# Antibody variants against a LuxR family regulator

The target is a LuxR family transcriptional regulator from Bacillales.

Target sequence: MAIKQLSNRERDVAVLVAKGKKDVEIARILFISRRRVGELIFNIKEKWEITSRVEIGIGVYYFGWLQFQDDQDAWTPPFYTTGHLQEVQI

Starting antibody Fv, with each chain numbered sequentially: VH: QVQLVQSGAEVKKPGASVKVSCKASGYSITDNDINWMRQAPGQGLEWMGWIIRLFGKSTYADKFQGRVTFTLDTSISTAYMELSRLRSDDTAVYYCARLPKGRIRRNSFDIWGQGTLVTVSS VL: DVVMTQSPLSLPVTLGQPASISCRSSQSLEDLFGRTYLHWYLQKPGQSPQLLIYEVSNRDSGVPDRFSGSGSGTDFTLKISRVEAEDVGVYYCMQYQNILFTFGQGTKLEIK

Predicted starting complex, target first:
Amino acid sequence: MAIKQLSNRERDVAVLVAKGKKDVEIARILFISRRRVGELIFNIKEKWEITSRVEIGIGVYYFGWLQFQDDQDAWTPPFYTTGHLQEVQI
Amino acid sequence: QVQLVQSGAEVKKPGASVKVSCKASGYSITDNDINWMRQAPGQGLEWMGWIIRLFGKSTYADKFQGRVTFTLDTSISTAYMELSRLRSDDTAVYYCARLPKGRIRRNSFDIWGQGTLVTVSS
Amino acid sequence: DVVMTQSPLSLPVTLGQPASISCRSSQSLEDLFGRTYLHWYLQKPGQSPQLLIYEVSNRDSGVPDRFSGSGSGTDFTLKISRVEAEDVGVYYCMQYQNILFTFGQGTKLEIK
């Protein structure tokens, strides 16, 4: 059996999960509904044949989509770069 | 020294299978992932797939799905690629390459095997 | 699926002159975090490919500083400031996105 590729949106969600973001935060960051975030997370789990949110995070680091001590400008969400004083609210 | 050493050239008939080995030395093969590529004569490089060790499963380029199998024997630090139902257009040099897990050169193939010529002819 | 398109496919260059190779992707290679896994390889005649540049612009160990990479999004360039005889071979760009890898068609660099 082969592991399936994530869509670009599913990959973005997976990386935000790995950064410890809650579904409502992910929805805000990506400008989508919380329900849509839940659907994307479900799809990730199906494609990777996993059952937990923790496994999503493990996979993200394994694939190198996020690296430990990734603290430079290597990651900049669209609204962070366009909003200057914009803040991500919990 | 870190290197990947592949098995020797093979000549096969159409419909047969071929199994190419790739032995890692100078490091543990469990420390990174082996990917497989091929290059037909006078043609470009083509990625075939890899074993994703985290999940214990492989992924393949679509054109090889159902004909190629990747296996790993960690006791002898050796990866294998087996291609079945060979056709004349499978004649190529087959390469293994490693995918480093460190911060530098992440997700690039930094070390390649020497290549294995597989010739498929009647 | 991501398609990588190189141009030119054949590049005859006079020794000591600059060379430039283009690589375009069918979709943006930049992820949400600004990372772009776009790499360049050189395959010299009769050899296995070797990594030249990783992540767009980083030269691998031992690669001369006459090689440089640049680009973003869908358009990437490899430049050689002064071509030397040892630079002959086929240059490939390669992308990694998600769990799949794709090579460009290759650019054969020759001394004319």

Every structure and binding outcome described here is computed rather than measured.

## 1. VH K101R

Problem: The starting design is the first template, or running best. What does K101R in VH CDR3 do to it?

Solution: Predicted binding is about the same, so the template stays. Arginine keeps lysine's positive charge and rests against target Tyr62 as lysine does.

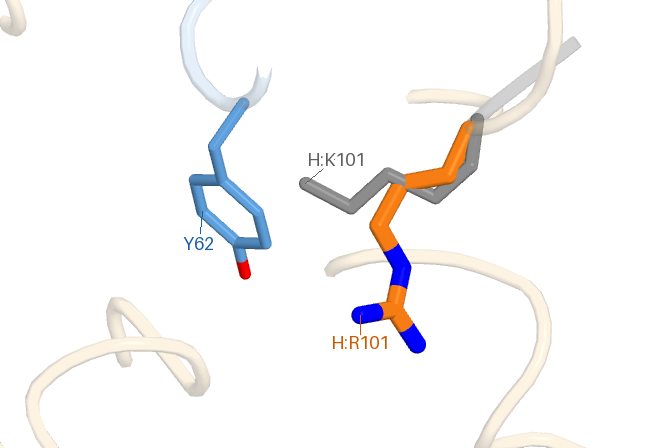
VH K101R beside target Tyr62, with the old side chain gray, the new one orange and target residues blue. In every panel, a dashed line is a polar contact in that particular model; some don't hold up in repeat predictions, and the text doesn't count them.

## 2. VL R35V

Problem: What follows when R35V removes a charge from VL CDR1?

Solution: The variant is a comparable predicted binder and is set aside. Valine gives up arginine's contact with target Gln67 and its salt bridge to target Asp70. VH Arg103 now pairs with that aspartate, which may compensate.

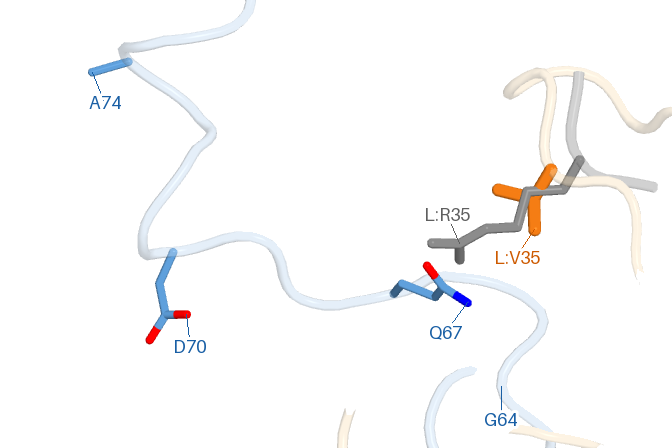
VL R35V with target Gly64, Gln67 and Asp70.

## 3. VH R106P + VH N107F

Problem: How does the design fare with R106P + N107F in VH CDR3?

Solution: Predicted binding holds level, and neither edit is kept. VH Pro106 meets target Gly64, whereas arginine only grazes target Gln67. VH Phe107 lies against target Phe63, replacing asparagine's hydrogen bond to that residue's backbone. New packing may offset lost polar contacts.

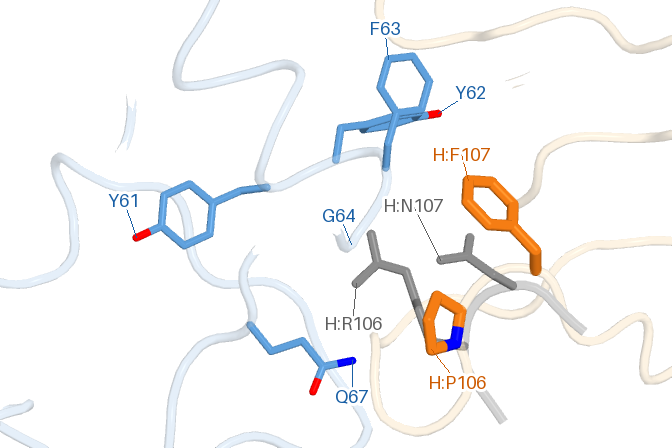
VH R106P + VH N107F with target Phe63, Gly64 and Gln67.

## 4. VH W50F

Problem: What comes of a smaller aromatic side chain, W50F, in VH CDR2?

Solution: The result is a similar predicted binder, leaving the template in place. Tryptophan touches target Phe63, while phenylalanine makes no consistent contact, so this interaction seems dispensable here.

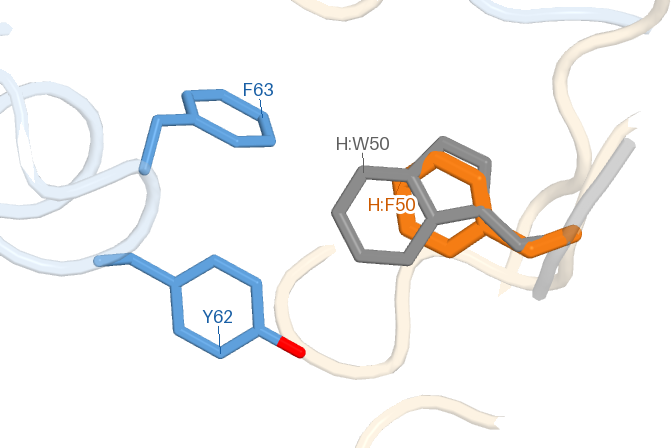
VH W50F with target Tyr62 and Phe63.

## 5. VH F55D + VH S58N

Problem: What is the effect of F55D + S58N in VH CDR2?

Solution: The variant is a far poorer predicted binder and is dropped. In the template, VH Phe55 nestles among target Ile3, Trp48, Ile50 and Phe63, and VH Ser58 bonds backbone to backbone with target Ile3. The variant cannot be placed reliably on the target. Putting a charged aspartate in that hydrophobic patch is a plausible cause, though the edits are not tested separately.

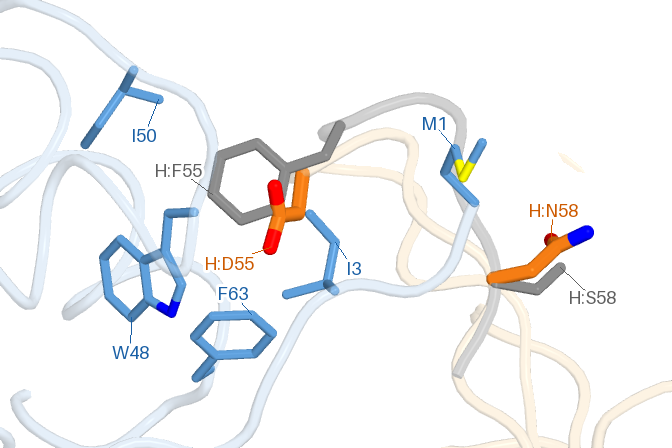
VH F55D + VH S58N laid onto the template's pose, with target Ile3, Trp48, Ile50 and Phe63.

## 6. VH R103H

Problem: How does R103H in VH CDR3 compare with the template?

Solution: It is about equal in predicted binding and is not adopted. Arginine skims target Gln67 and Phe68. Histidine settles against the latter, apparently to little effect.

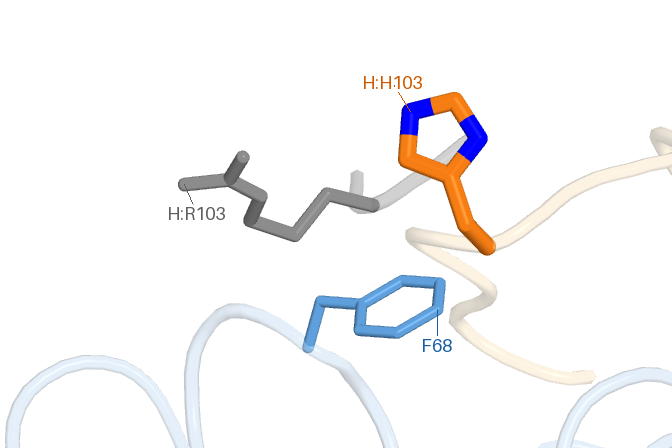
VH R103H near target Phe68, with the old binder laid onto the new pose.

## 7. VH K57A

Problem: What happens when K57A shortens a side chain in VH CDR2?

Solution: Predicted binding hardly moves, and the template stands. Lysine's contact with target Ile3 and salt bridge to target Glu49 disappear. Alanine touches target Met1, which also gains a backbone hydrogen bond with VH Ser58, perhaps balancing the loss.

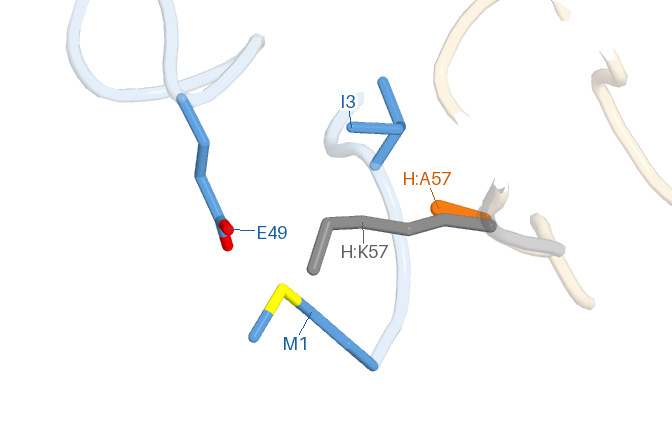
VH K57A with target Met1, Ile3 and Glu49.

## 8. VH S58I + VL R35K

Problem: What does VH S58I + VL R35K, in CDR2 and CDR1 respectively, produce?

Solution: This is a better predicted binder and becomes the template. VH Ile58 lacks serine's backbone bond to target Ile3 and has no lasting contact. VL Lys35 trades arginine's contacts with target Gln67 and Asp70 for a hydrogen bond to the target Gly64 backbone, a natural partner for its amino group.

Meanwhile, VH Leu54 shifts from target Ile58 to Phe63, and VH Phe55 from target Ile3 to Glu55 and Ile58. The repacking or the new bond may help, but neither edit can be credited alone.

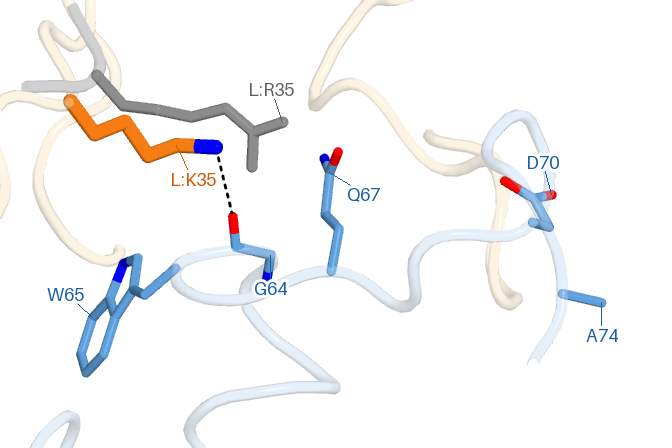
VL R35K with target Gly64, Gln67 and Asp70.

## 9. VL E30W

Problem: How does the new template respond to E30W in VL CDR1?

Solution: Predicted binding is essentially unchanged, so glutamate stays. It only brushes target Arg11, whereas tryptophan lies against target Arg11 and Trp65 and hydrogen bonds to target Asn8. Losses elsewhere, including the salt bridge from VH Lys57 to target Glu49, may cancel these gains.

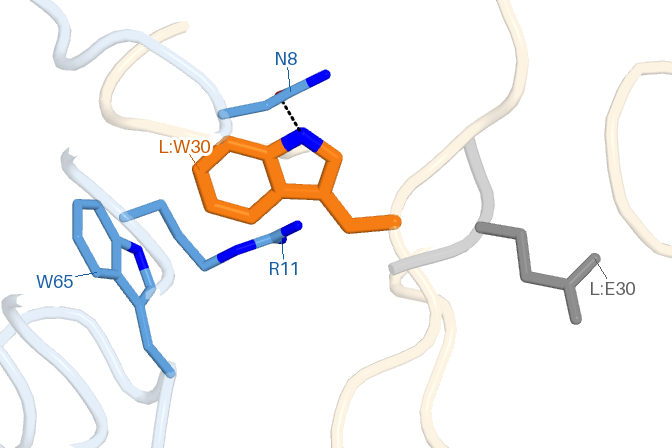
VL E30W near target Asn8, Arg11 and Trp65, with the old binder laid onto the new pose.

## 10. VH T59I + VH R105I

Problem: What results when T59I + R105I places isoleucines in VH CDR2 and CDR3?

Solution: A poorer predicted binder results, and both edits are discarded. VH Thr59 rests on target Met1, but its replacement only grazes target Ile3, Lys4 and Gln5. VH Ile105 touches target Tyr62 and Gly64 and retains a backbone bond to target Gln67, yet its nonpolar side chain cannot make arginine's hydrogen bond to the target Tyr62 backbone. Either loss could matter.

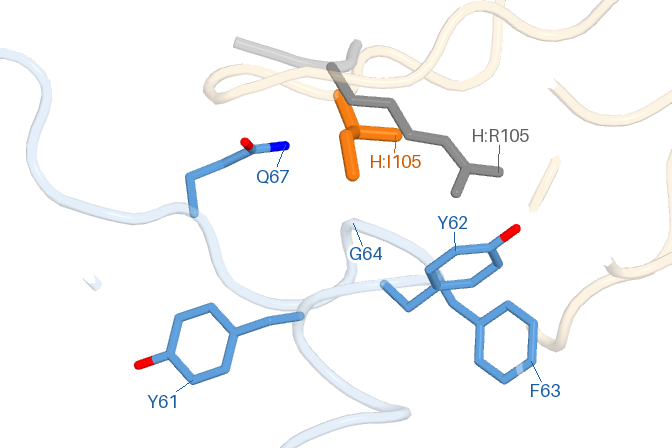
VH R105I with target Tyr62, Gly64 and Gln67.

## 11. VH W50M + VH R103N

Problem: Where does W50M + R103N, in VH CDR2 and CDR3, leave the design?

Solution: It is a poorer predicted binder, so the template is retained. Methionine loses tryptophan's packing against target Tyr62 and Phe63, while asparagine swaps a glancing contact with target Phe68 for one with target Gln67. VH W50F also loses contact, without penalty, on the earlier template. An aromatic ring may therefore help support the binder's own loops, but this pair cannot establish that.

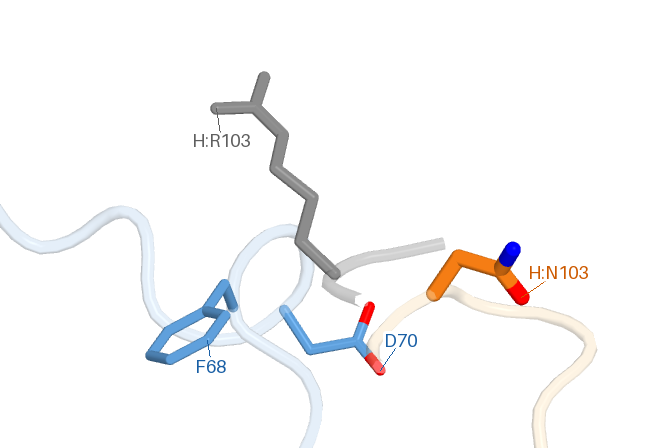
VH R103N with target Phe68 and Asp70.

## 12. VH L54I

Problem: What does moving a side-chain branch with L54I in VH CDR2 do?

Solution: The variant matches the template in predicted binding and is not kept. Leucine contacts target Tyr62 and Phe63, and isoleucine contacts target Ile58 and Tyr62. This hydrophobic surface seems to accept either shape.

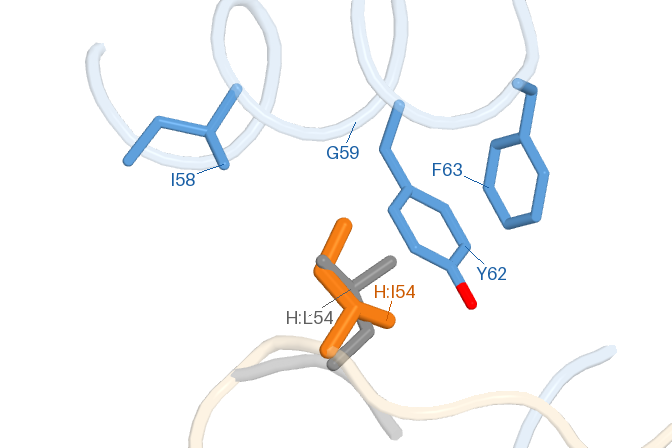
VH L54I with target Ile58, Tyr62 and Phe63.

## 13. VL I99L

Problem: How does the opposite exchange, I99L, fare in VL CDR3?

Solution: Leucine makes a poorer predicted binder, so isoleucine remains. Both touch target Ile3 and Phe63, but leucine meets target Trp65 in place of Gln5. VH Leu54 also leaves target Phe63, and VH Phe55 leaves target Ile58. Isoleucine's branch near the backbone may help seat the wider interface.

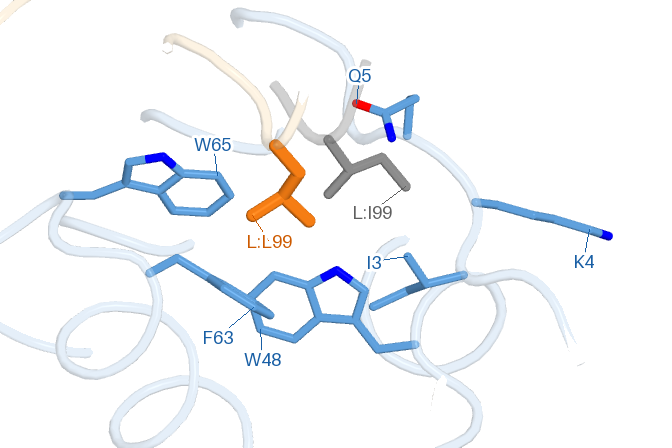
VL I99L with target Ile3, Gln5, Phe63 and Trp65.

## 14. VH R103M

Problem: What changes with R103M in VH CDR3?

Solution: Little changes in predicted binding, and the edit is left out. Methionine turns a faint contact with target Phe68 into packing and a hydrogen bond between backbones. As with histidine, closer contact here brings no evident benefit.

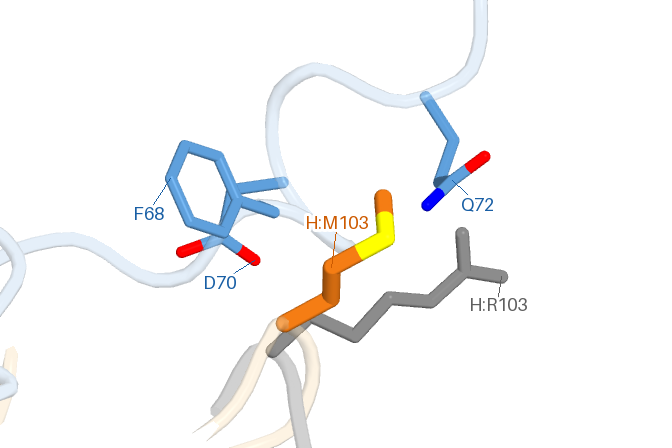
VH R103M with target Phe68, Asp70 and Gln72.

## 15. VH K101R

Problem: What does K101R in VH CDR3 do on the current template?

Solution: Here it gives a better predicted binder, which becomes the template. Arginine keeps lysine's packing against target Tyr62 and adds a hydrogen bond to it. VH Asn107 switches its bond from the backbone of target Phe63 to that of Gly64, and VL Asp31 no longer sits near the like-charged target Asp12. The same edit makes no such tyrosine bond in variant 1, suggesting that its value depends on the surrounding design.

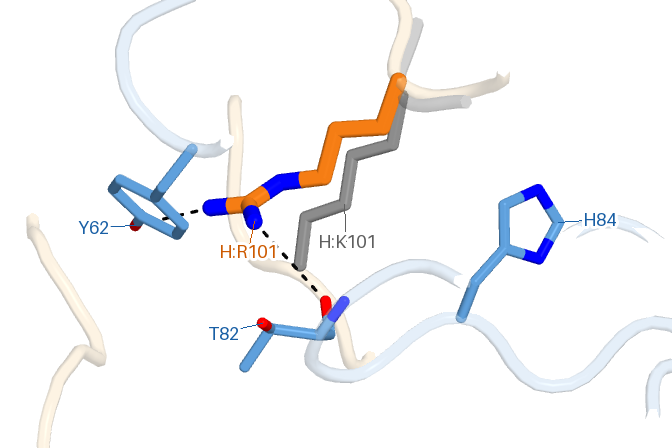
VH K101R near target Tyr62, with the old binder laid onto the new pose.

## 16. VL Q97Y

Problem: What follows when Q97Y adds a ring to VL CDR3?

Solution: The variant is a better predicted binder and is carried forward. Glutamine and tyrosine both lie against target Arg11 and bond to it through their backbone, so their own contacts do not explain the gain. New hydrogen bonds elsewhere may contribute: VL Gln27 to target Asn8, VL Tyr37 to target Arg11, and VL Lys35 once more to the target Gly64 backbone.

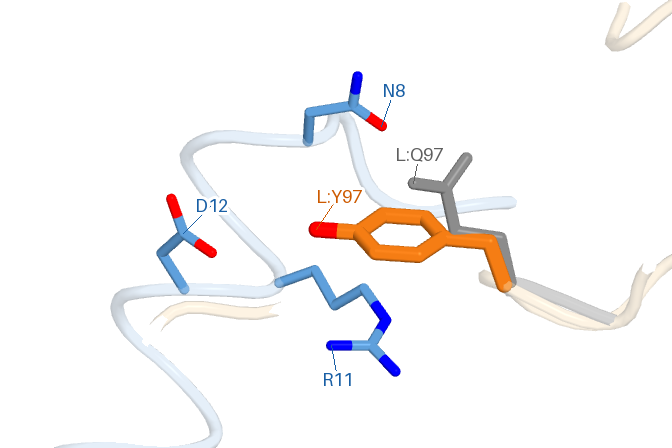
VL Q97Y with target Asn8, Arg11 and Asp12.

## What the predictions favor

The best design is variant 16: VH: QVQLVQSGAEVKKPGASVKVSCKASGYSITDNDINWMRQAPGQGLEWMGWIIRLFGKITYADKFQGRVTFTLDTSISTAYMELSRLRSDDTAVYYCARLPRGRIRRNSFDIWGQGTLVTVSS VL: DVVMTQSPLSLPVTLGQPASISCRSSQSLEDLFGKTYLHWYLQKPGQSPQLLIYEVSNRDSGVPDRFSGSGSGTDFTLKISRVEAEDVGVYYCMQYYNILFTFGQGTKLEIK

It carries VH S58I + VH K101R + VL R35K + VL Q97Y and is a far better predicted binder than the start, with moderate confidence in its modelled interface.

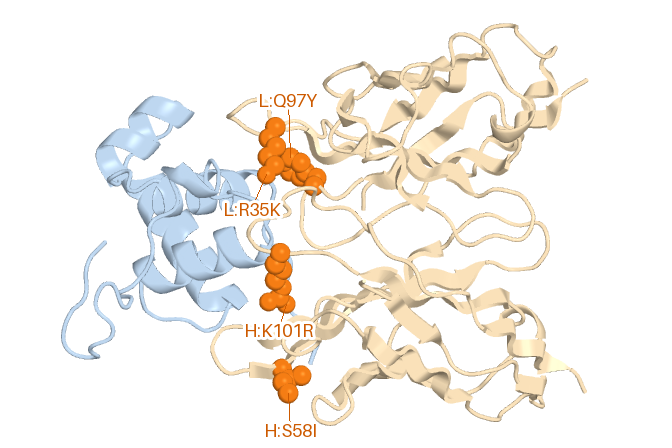
The final complex, with the target pale blue, the binder pale orange and side chains that differ from the start as orange spheres.

The predictions favor hydrophobic cover for target Tyr62 and Phe63, supplied by VH Trp50, Ile52 and Leu54, with the aromatic VH Phe55 beside target Trp48 and Ile50. Shape matters unevenly: VH position 54 accepts leucine or isoleucine, while VL position 99 prefers isoleucine.

Around this core, the favored design offers hydrogen bond donors, with VH Arg101 reaching target Tyr62, and VL Lys35 and VH Asn107 reaching the target Gly64 backbone. Beside target Arg11, tyrosine is preferred to glutamine at VL position 97.

The paired edits suggest, without isolating a cause, avoiding aspartate at VH position 55, methionine at VH position 50, and isoleucines at VH positions 59 and 105. Salt bridges from VH Lys57 and VL Arg35 appear replaceable, and extra contact at VH position 103 or VL position 30 does not by itself improve predicted binding.